Reading a binder one mutation at a time: anti-anti-sigma factor

The target is an anti-anti-sigma factor from Pseudoxanthomonas, possibly one domain of it.
Target sequence: MSQLRIDPTPPQNGVQRIAVSGRLDTGSHSELDHAIDPLLADERVSSVVLDLEGLNYISSAGLRSLSRVRRALARRHRSVLLINPQPQIQKVFDVVDAVPLKDVFASVEEADQYLDAMQRKLVAKVAAAQVQA
Starting binder sequence, the first current lead: MTAAEKMIKELEKYPDDPDLSLLLEFVKRIEKRKPGADIETLKKLFRIFVPKSPSEEAIEKLKKILQ

Computed backbone of the complex, before any changes:
């Protein structure tokens, strides 16, 4: 049973849009790799837009997969744009851009425990704010 | 004391703030692995974790540490 859903739309004007929903983690990150592999061979695709509106969780394995995808497309002179990240996903991105996880955590397990706690706390904070509104 | 050490001491005063608690845990781990984190890194982390939530007093003290 897949924890990740990937919904590509037919490309328009060289732009491939892909909606990503669910969890991008150790058990699911290869599904992202498999969805991107055909695009590496498609000469009509000049840029990729990953719509993260449905993505509610990302682990260190998911981050590595995303980085790998961005690098693979960059080597072929194709850009990747990430849009609509949920607040907890955006915070993870901001943190890893500020300090690489390997400089902070001694292990993948330690990193994922922290990322999991951070994402759960922010989801709870956003849910509480919505109730008060 | 280093800026990171001052920041850790100040953050420990706010254990119930979820943003400041997450920041505290992150900075403590940086200092364990690479002591003496540079001020620009600490400023980025502060901005990431402190968007709207902490008291004005906590914000002002942390900004002073990060000057």
């Amino acid at each position: 049973m897949s924890q990740l859903r990937i919904d590509p739309t037919p490309p328009q004007n060289g732009v491939q849009r892909i909606a990503v929903s669910g969890r991008l983690d150790t058990g699911s990150h290869s599904e992202l790799d498999h969805a991107i592999d055909p695009l590496l061979a498609d000469e009509r695709v000049s840029s990729v837009v990953l719509d993260l509106e449905g993505l509610n969780y990302i682990s260190s394995a998911g981050l590595r997969s995303l980085s790998r995808v961005r690098r693979a497309l960059a080597r072929r002179h194709r850009s990747v744009l990430l849009i609509n990240p949920q607040p907890q996903i955006q915070k993870v991105f901001d943190v890893v851009d500020a300090v690489p996880l390997k400089d902070v955590f001694a292990s993948v397990e330690e990193a994922d425990q922290y990322l999991d706690a951070m994402q759960r706390k922010l989801v709870a904070k956003v849910a509480a704010a919505q109730v008060q509104a | 004391m280093t800026a990171a050490e001052k920041m850790i001491k100040e953050l420990e005063k706010y254990p119930d703030d979820p943003d400041l608690s997450l920041l505290l845990e992150f900075v403590k781990r940086i200092e364990k692995r690479k002591p003496g984190a540079d001020i620009e890194t600490l400023k980025k982390l502060f901005r990431i974790f402190v968007p709207k939530s902490p008291s004005e007093e906590a914000i002002e003290k942390l900004k002073k540490i990060l000057q």
The structures and the effects on binding described here are all computed, presumably reasonable guesses by a structure prediction model, and none has been measured.

Step 1. F49 sits in the binder's third helix. What happens if its aromatic ring is swapped for a polar amide, F49Q?

Prediction: F49Q ranks far worse, and the current lead stays. F49 lies against the target's V95 and M118. With Q49 the model no longer places the binder with confidence. A likely reason is that a polar side chain is a poor partner for these two greasy residues.

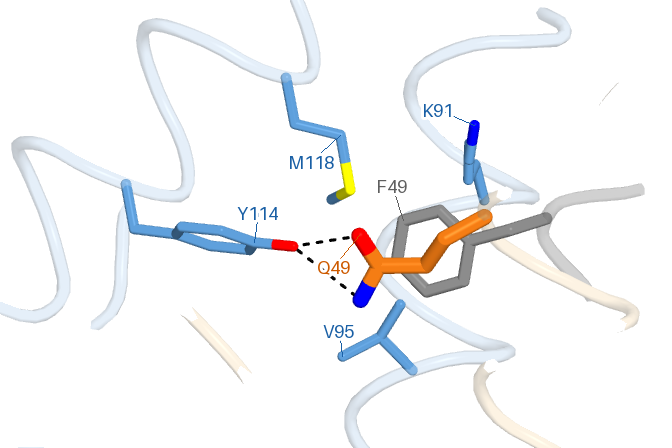
F49Q, with the old side chain in gray, the new one in orange and the target's K91, V95, Y114 and M118 in blue. Throughout, dashed lines are the polar contacts of just the one model drawn; the text goes by what most predictions agree on, which may be fewer bonds.

Step 2. What if four positions change together, R29M/R33V/K34R/F49L? R29 and R33 are in helix 2, K34 is in the loop after it, and F49 is in helix 3.

Prediction: the set comes out far behind, and none of it is kept. In the current lead, R29 touches the target's F105 and forms a salt bridge with E110, R33 covers V104 and F105, K34 pairs with D103, and F49 meets V95 and M118. The variant has no trustworthy placement, so its new contacts can't be read. Nor can the blame be assigned to one mutation of the four.

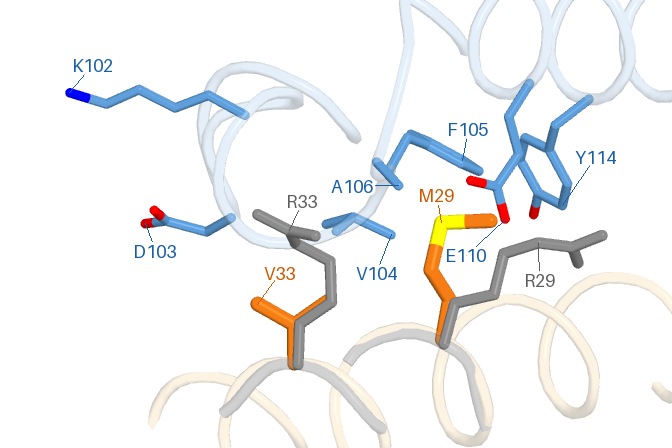
R29M and R33V, laid onto the earlier design's pose, near the target's K102, D103, V104, F105, A106, E110 and Y114.

Step 3. F26 is in the middle of helix 2. Does a smaller, non-aromatic side chain, F26L, help or hurt?

Prediction: F26L ranks better and becomes part of the current lead. F26 touches the target's V95, V99, V104, F105 and Y114, while L26 keeps only V95, F105 and Y114. Elsewhere, I48 gains K91 and L45 loses V99. Fewer contacts and a better rank don't fit together simply, so the contacts leave this gain unexplained.

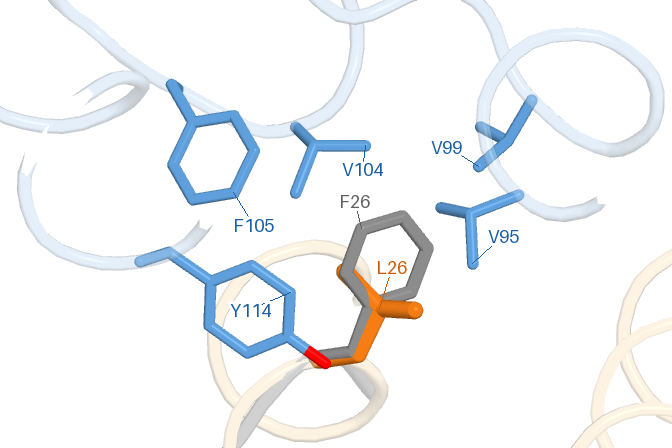
F26L beside the target's V95, V99, V104, F105 and Y114.

Step 4. Can the lead take D19N/L26M/R29T/I48L, three mutations in helix 2 and one in helix 3?

Prediction: no, this combination ranks far worse and is dropped. Before the change, D19 forms a salt bridge with the target's K125 and R29 one with E110. L26 rests on V95, F105 and Y114, and I48 on K91, D94 and V95. Afterwards the binder can't be placed reliably. Two charged partners are lost at once, which may matter, but the set doesn't show which mutation does the harm.

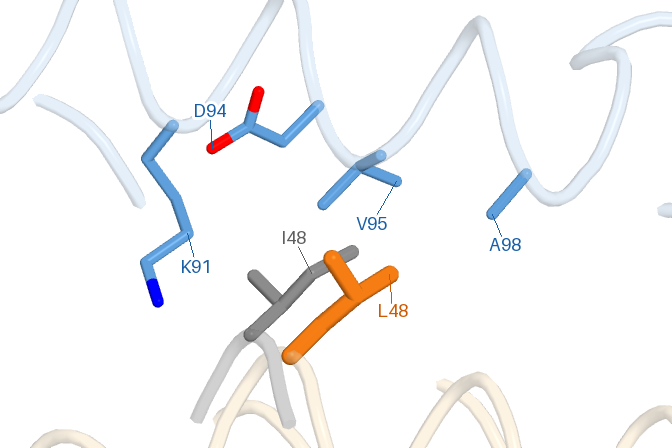
I48L, one of the four mutations, near the target's K91, D94, V95 and A98.

Step 5. What about K6E/L22M/R29I/S55N? K6 is in helix 1, L22 and R29 are in helix 2, and S55 is in a loop.

Prediction: the set comes out ahead, and all four mutations join the current lead. Positions 6 and 55 have no steady contact with the target before or after. M22 keeps the backbone hydrogen bond to Y114 and the contacts with Y114, M118 and K121, and adds A117. I29 gives up the salt bridge with E110, keeps F105 and gains V104. Greasy contact may repay the lost charge pair, but the four mutations share the credit.

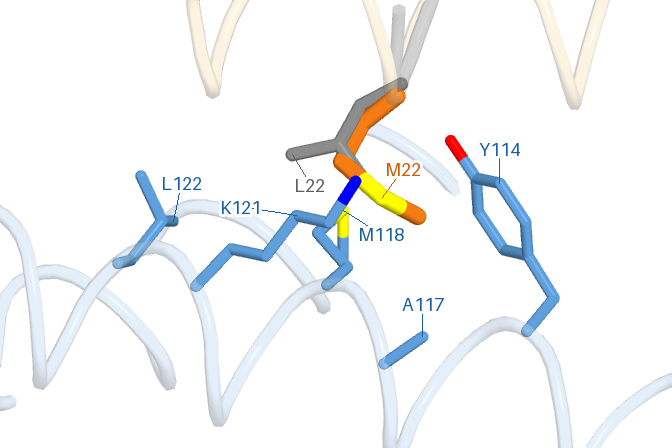
L22M, with the target's Y114, A117, M118, K121 and L122.

Step 6. With I29 now next in the helix's pattern, would the aromatic ring be welcome back at position 26, as L26F?

Prediction: L26F ranks worse, so L26 stays. L26 now touches only the target's Y114, whereas F26 reaches V95, V104, F105 and Y114. K44 also gains a hydrogen bond to the backbone of A98, but I29 loses V104. Perhaps the bulky ring crowds its neighbor; the contact list alone would have suggested the opposite result.

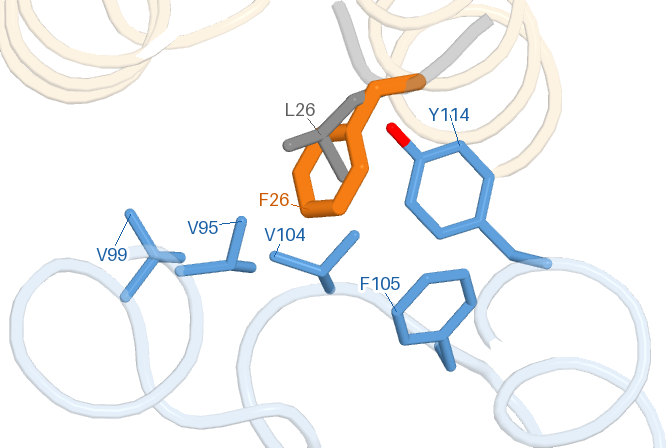
L26F beside the target's V95, V99, V104, F105 and Y114.

Step 7. L45 is in helix 3. Can a polar side chain of similar size, L45Q, stand in for it?

Prediction: L45Q falls far behind, and the lead is unchanged. L45 rests on the target's V99, and with Q45 the model loses its confident placement. The amide probably pays a price for sitting against a greasy valine.

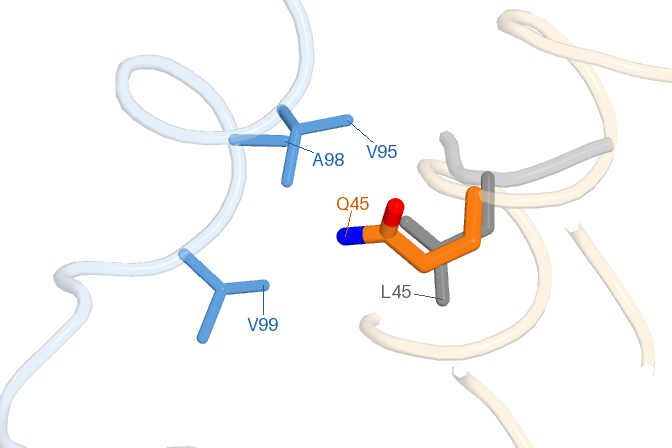
L45Q, with the target's V95, A98 and V99.

Step 8. One turn or so further along helix 3 is I48. What does a large aromatic side chain with a hydroxyl do there, in I48Y?

Prediction: I48Y ranks far worse and is not kept. The backbone hydrogen bond to the target's K91 survives. The side chain, though, trades K91 and V95 for D97 and A98, keeps D94 and adds a hydrogen bond to D97. The new polar bond seems not to make up for the greasy contact with V95.

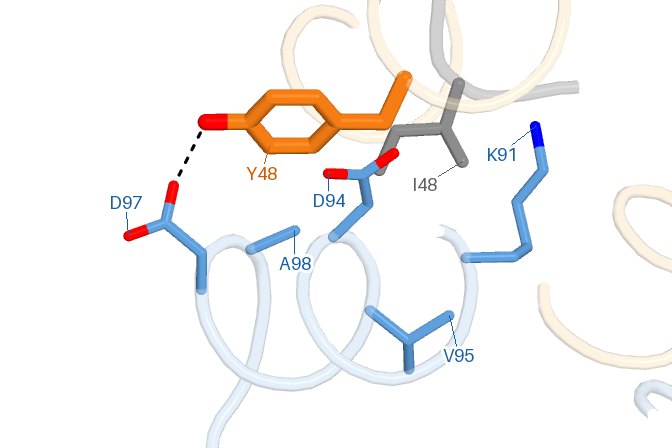
I48Y near the target's K91, D94, V95, D97 and A98.

Step 9. Position 29 is now isoleucine. Is an aromatic ring, I29F, any different?

Prediction: hardly; I29F ranks about level with the lead and is not carried forward. I29 touches the target's V104 and F105, while F29 touches F105, E110 and Y114. L26 gains V95, and R33 gains a hydrogen bond to the backbone of K102. The loss of V104 and these gains may roughly cancel.

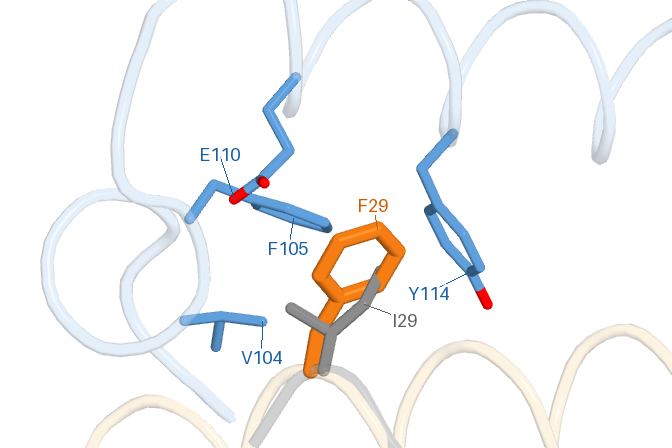
I29F beside the target's V104, F105, E110 and Y114.

Step 10. L23 is in helix 2, at the margin of the interface. What does L23Y do?

Prediction: L23Y ranks better and enters the current lead. L23 only grazes the target's Y114, and Y23 has no steady contact at all. Around it, P18 and S21 come to rest on K121 and L26 regains F105, but S21 loses its hydrogen bond to K121 and M22 loses side-chain contact with Y114 and A117. These mixed shifts don't account for the gain.

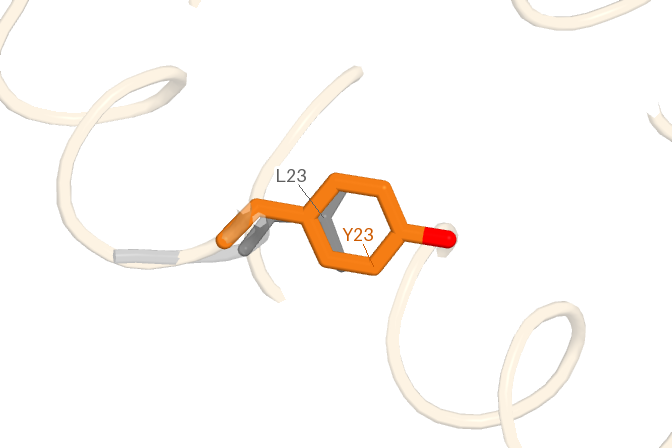
L23Y, with no target residue close enough to be drawn.

Step 11. How does E25R/L26F/I29V/L45M fare, with three mutations in helix 2 and one in helix 3?

Prediction: it ranks far worse, and the lead stands. R25 forms a salt bridge with the target's E110 and a hydrogen bond to the backbone of V104, and F26 adds V95, V99 and V104. Against that, V29 loses F105 and Y114, M45 moves from V99 to A98, and R33 loses its hydrogen bond to the backbone of K102. The new charge pair doesn't rescue the set, and no single mutation can be singled out.

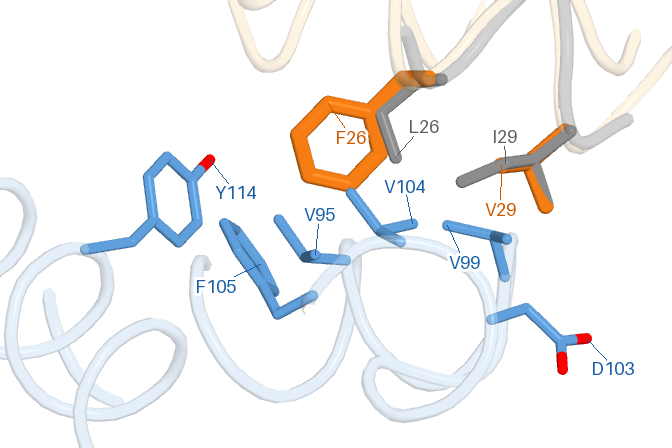
L26F and I29V, with the old binder laid onto the new pose, near the target's V95, V99, D103, V104, F105 and Y114.

Step 12. Back to F49 in helix 3, this time alone. Is a greasy but non-aromatic side chain, F49L, enough?

Prediction: F49L comes out far behind and is rejected. F49 touches the target's K91, V95 and M118, but L49 keeps only K91. P18 and S21 also lose K121. The smaller side chain probably can't fill the space the ring did.

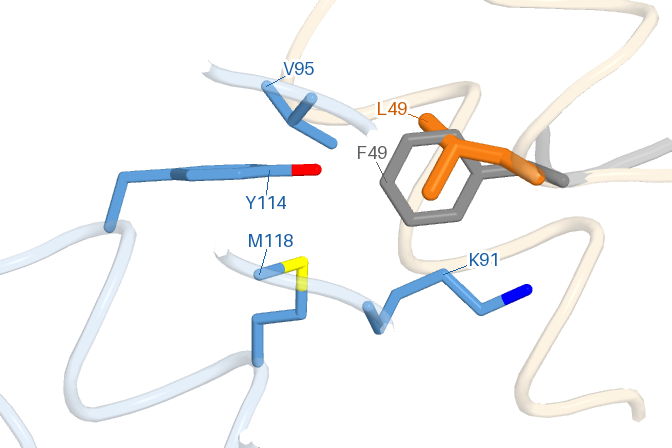
F49L with the target's K91, V95, Y114 and M118.

Step 13. E25 is in helix 2. Would a tyrosine there, E25Y, suit the site better than a negative charge?

Prediction: E25Y ranks worse, so E25 remains. Both side chains touch the target's Y114. Elsewhere, I29 gains E110 and I48 gains K91, while P18 and S21 lose K121. The contacts give no clear reason for the drop.

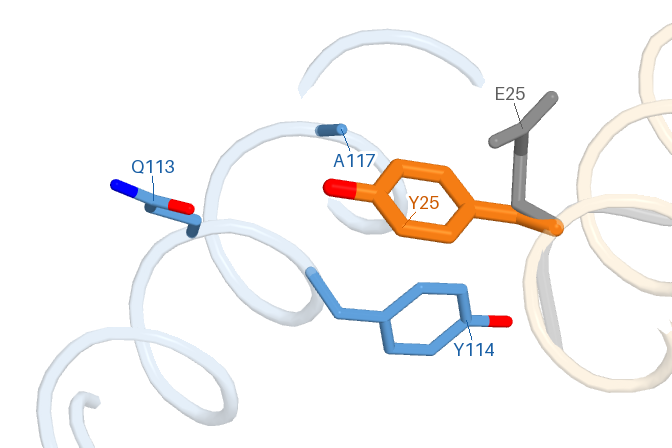
E25Y near the target's Q113, Y114 and A117.

Step 14. I30 is in helix 2. What does it cost to make it polar, with I30N?

Prediction: almost nothing; I30N ranks about the same, and the lead keeps I30. I30 touches the target's V104, and N30 has no steady contact. I29 also lets go of V104, and R33 loses its hydrogen bond to the backbone of F105. This small greasy contact appears to count for little.

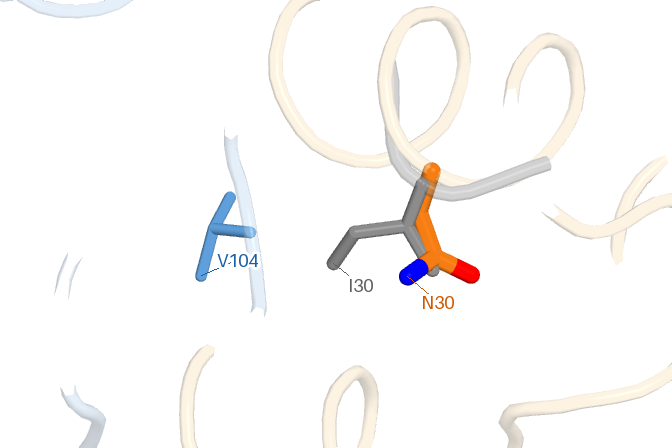
I30N beside the target's V104.

Step 15. What if I30V/R33N/L45A/I48M are made together, two in helix 2 and two in helix 3?

Prediction: the set ranks far worse and is discarded. V30 still touches the target's V104, and M48 keeps its predecessor's contacts with K91, D94 and V95. N33 swaps hydrogen bonds to the backbones of K102 and F105 for one to the backbone of V104 and one to E110. A45 is too small to do more than graze V99. Positions 33 and 45 change most, but the set can't separate them.

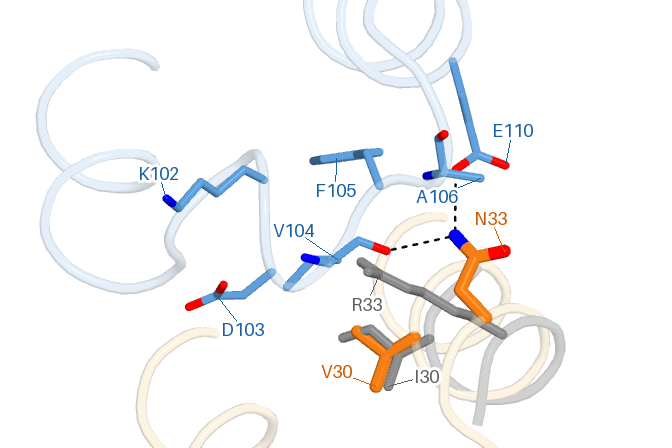
R33N and I30V near the target's K102, D103, V104, F105, A106 and E110.

Step 16. K91 of the target is positively charged and close to position 49. Does a negative charge, F49E, exploit it?

Prediction: F49E ranks far worse, and F49 stays. E49 does form a salt bridge with K91 and a hydrogen bond to Y114, but it gives up V95 and M118. The charge pair seems a poor trade for the greasy contact.

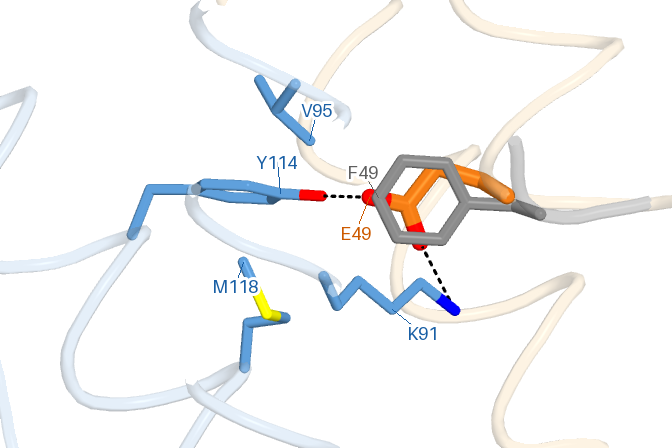
F49E with the target's K91, V95, Y114 and M118.

Step 17. R33 is near the end of helix 2. Can a greasy side chain, R33L, replace it?

Prediction: R33L comes out far behind, and the lead is untouched. The side chain of R33 hydrogen-bonds to the backbones of the target's K102 and F105. Leucine can't form such bonds, which may be why the predicted placement falls apart.

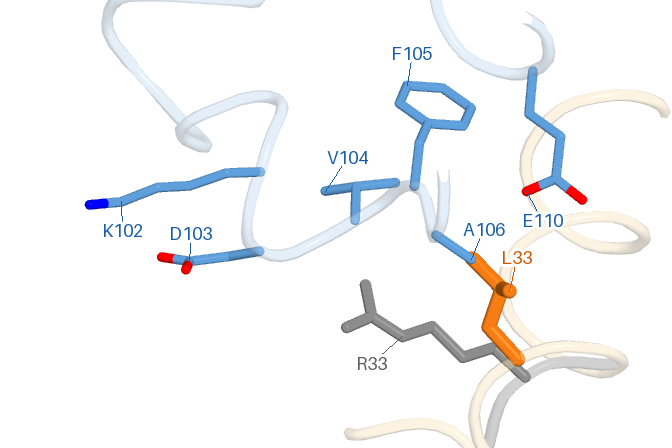
R33L near the target's K102, D103, V104, F105, A106 and E110.

Step 18. The lead has gained L23Y since L26F was last tried alone. Does L26F look different now?

Prediction: no, it again ranks worse, and L26 is kept. F26 holds the target's F105 and Y114 and adds V95 and V104, but I29 and I30 both lose V104. As before, crowding of the neighbors is a possible reason, not a proven one.

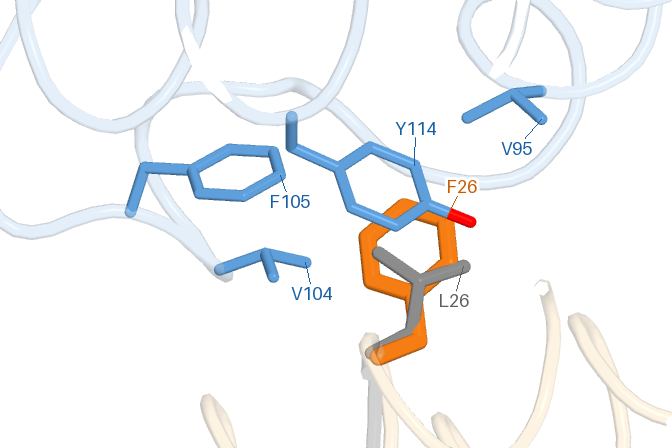
L26F beside the target's V95, V104, F105 and Y114.

Step 19. Methionine is long and flexible like arginine, but uncharged. Is length enough at position 33, in R33M?

Prediction: R33M ranks far worse and is not adopted. The hydrogen bonds from R33 to the backbones of K102 and F105 have no replacement, and the model loses confidence in the placement. Polarity, rather than length, looks like the part that matters.

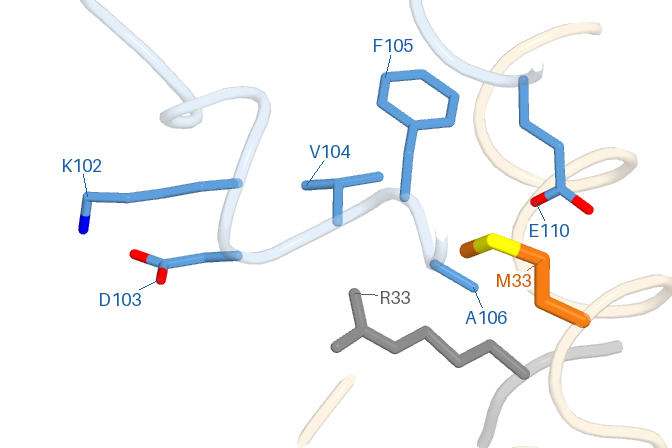
R33M near the target's K102, D103, V104, F105, A106 and E110.

The best design overall is the lead from step 10, which carries F26L, K6E/L22M/R29I/S55N and L23Y. It ranks far better than the starting design, and its predicted interface is confident.
Final binder sequence: MTAAEEMIKELEKYPDDPDLSMYLELVKIIEKRKPGADIETLKKLFRIFVPKSPNEEAIEKLKKILQ

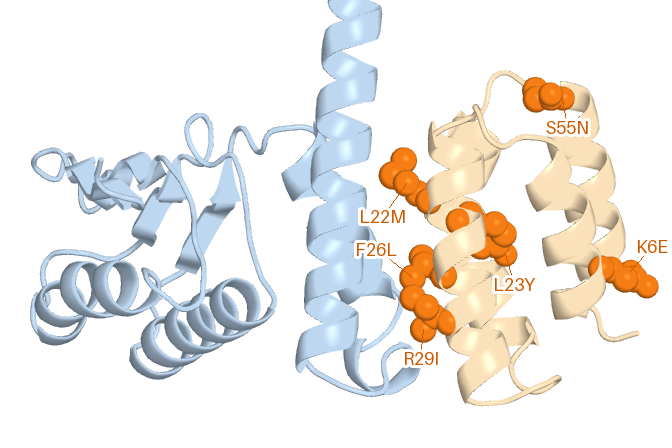
The whole final complex, target in pale blue and binder in pale orange, with the side chains that differ from the start as orange spheres.

What do the predictions favor against this target? First, a greasy face on helix 3. Position 49 wants an aromatic ring against V95 and M118: glutamine, leucine and glutamate each rank far worse alone. Position 45 wants a greasy side chain on V99, and position 48 favors isoleucine over tyrosine beside V95; the other replacements at these two were tried only in sets. Second, position 33 in helix 2 favors arginine, which can bond to the backbones of K102 and F105; leucine and methionine both fail there. Third, position 26 favors leucine over phenylalanine, even though the ring touches more of the target. Position 29 accepts isoleucine or phenylalanine about equally, and position 30 tolerates asparagine. Glutamate beats tyrosine at 25, and tyrosine helps at 23 for reasons the contacts don't show. Methionine at 22 arrived in a favorable set, so its own share is unknown, as is the worth of D19's salt bridge with K125. Above all, avoid putting polar or charged groups at 45 or 49, and don't assume that a new salt bridge or a longer contact list means a better predicted binder.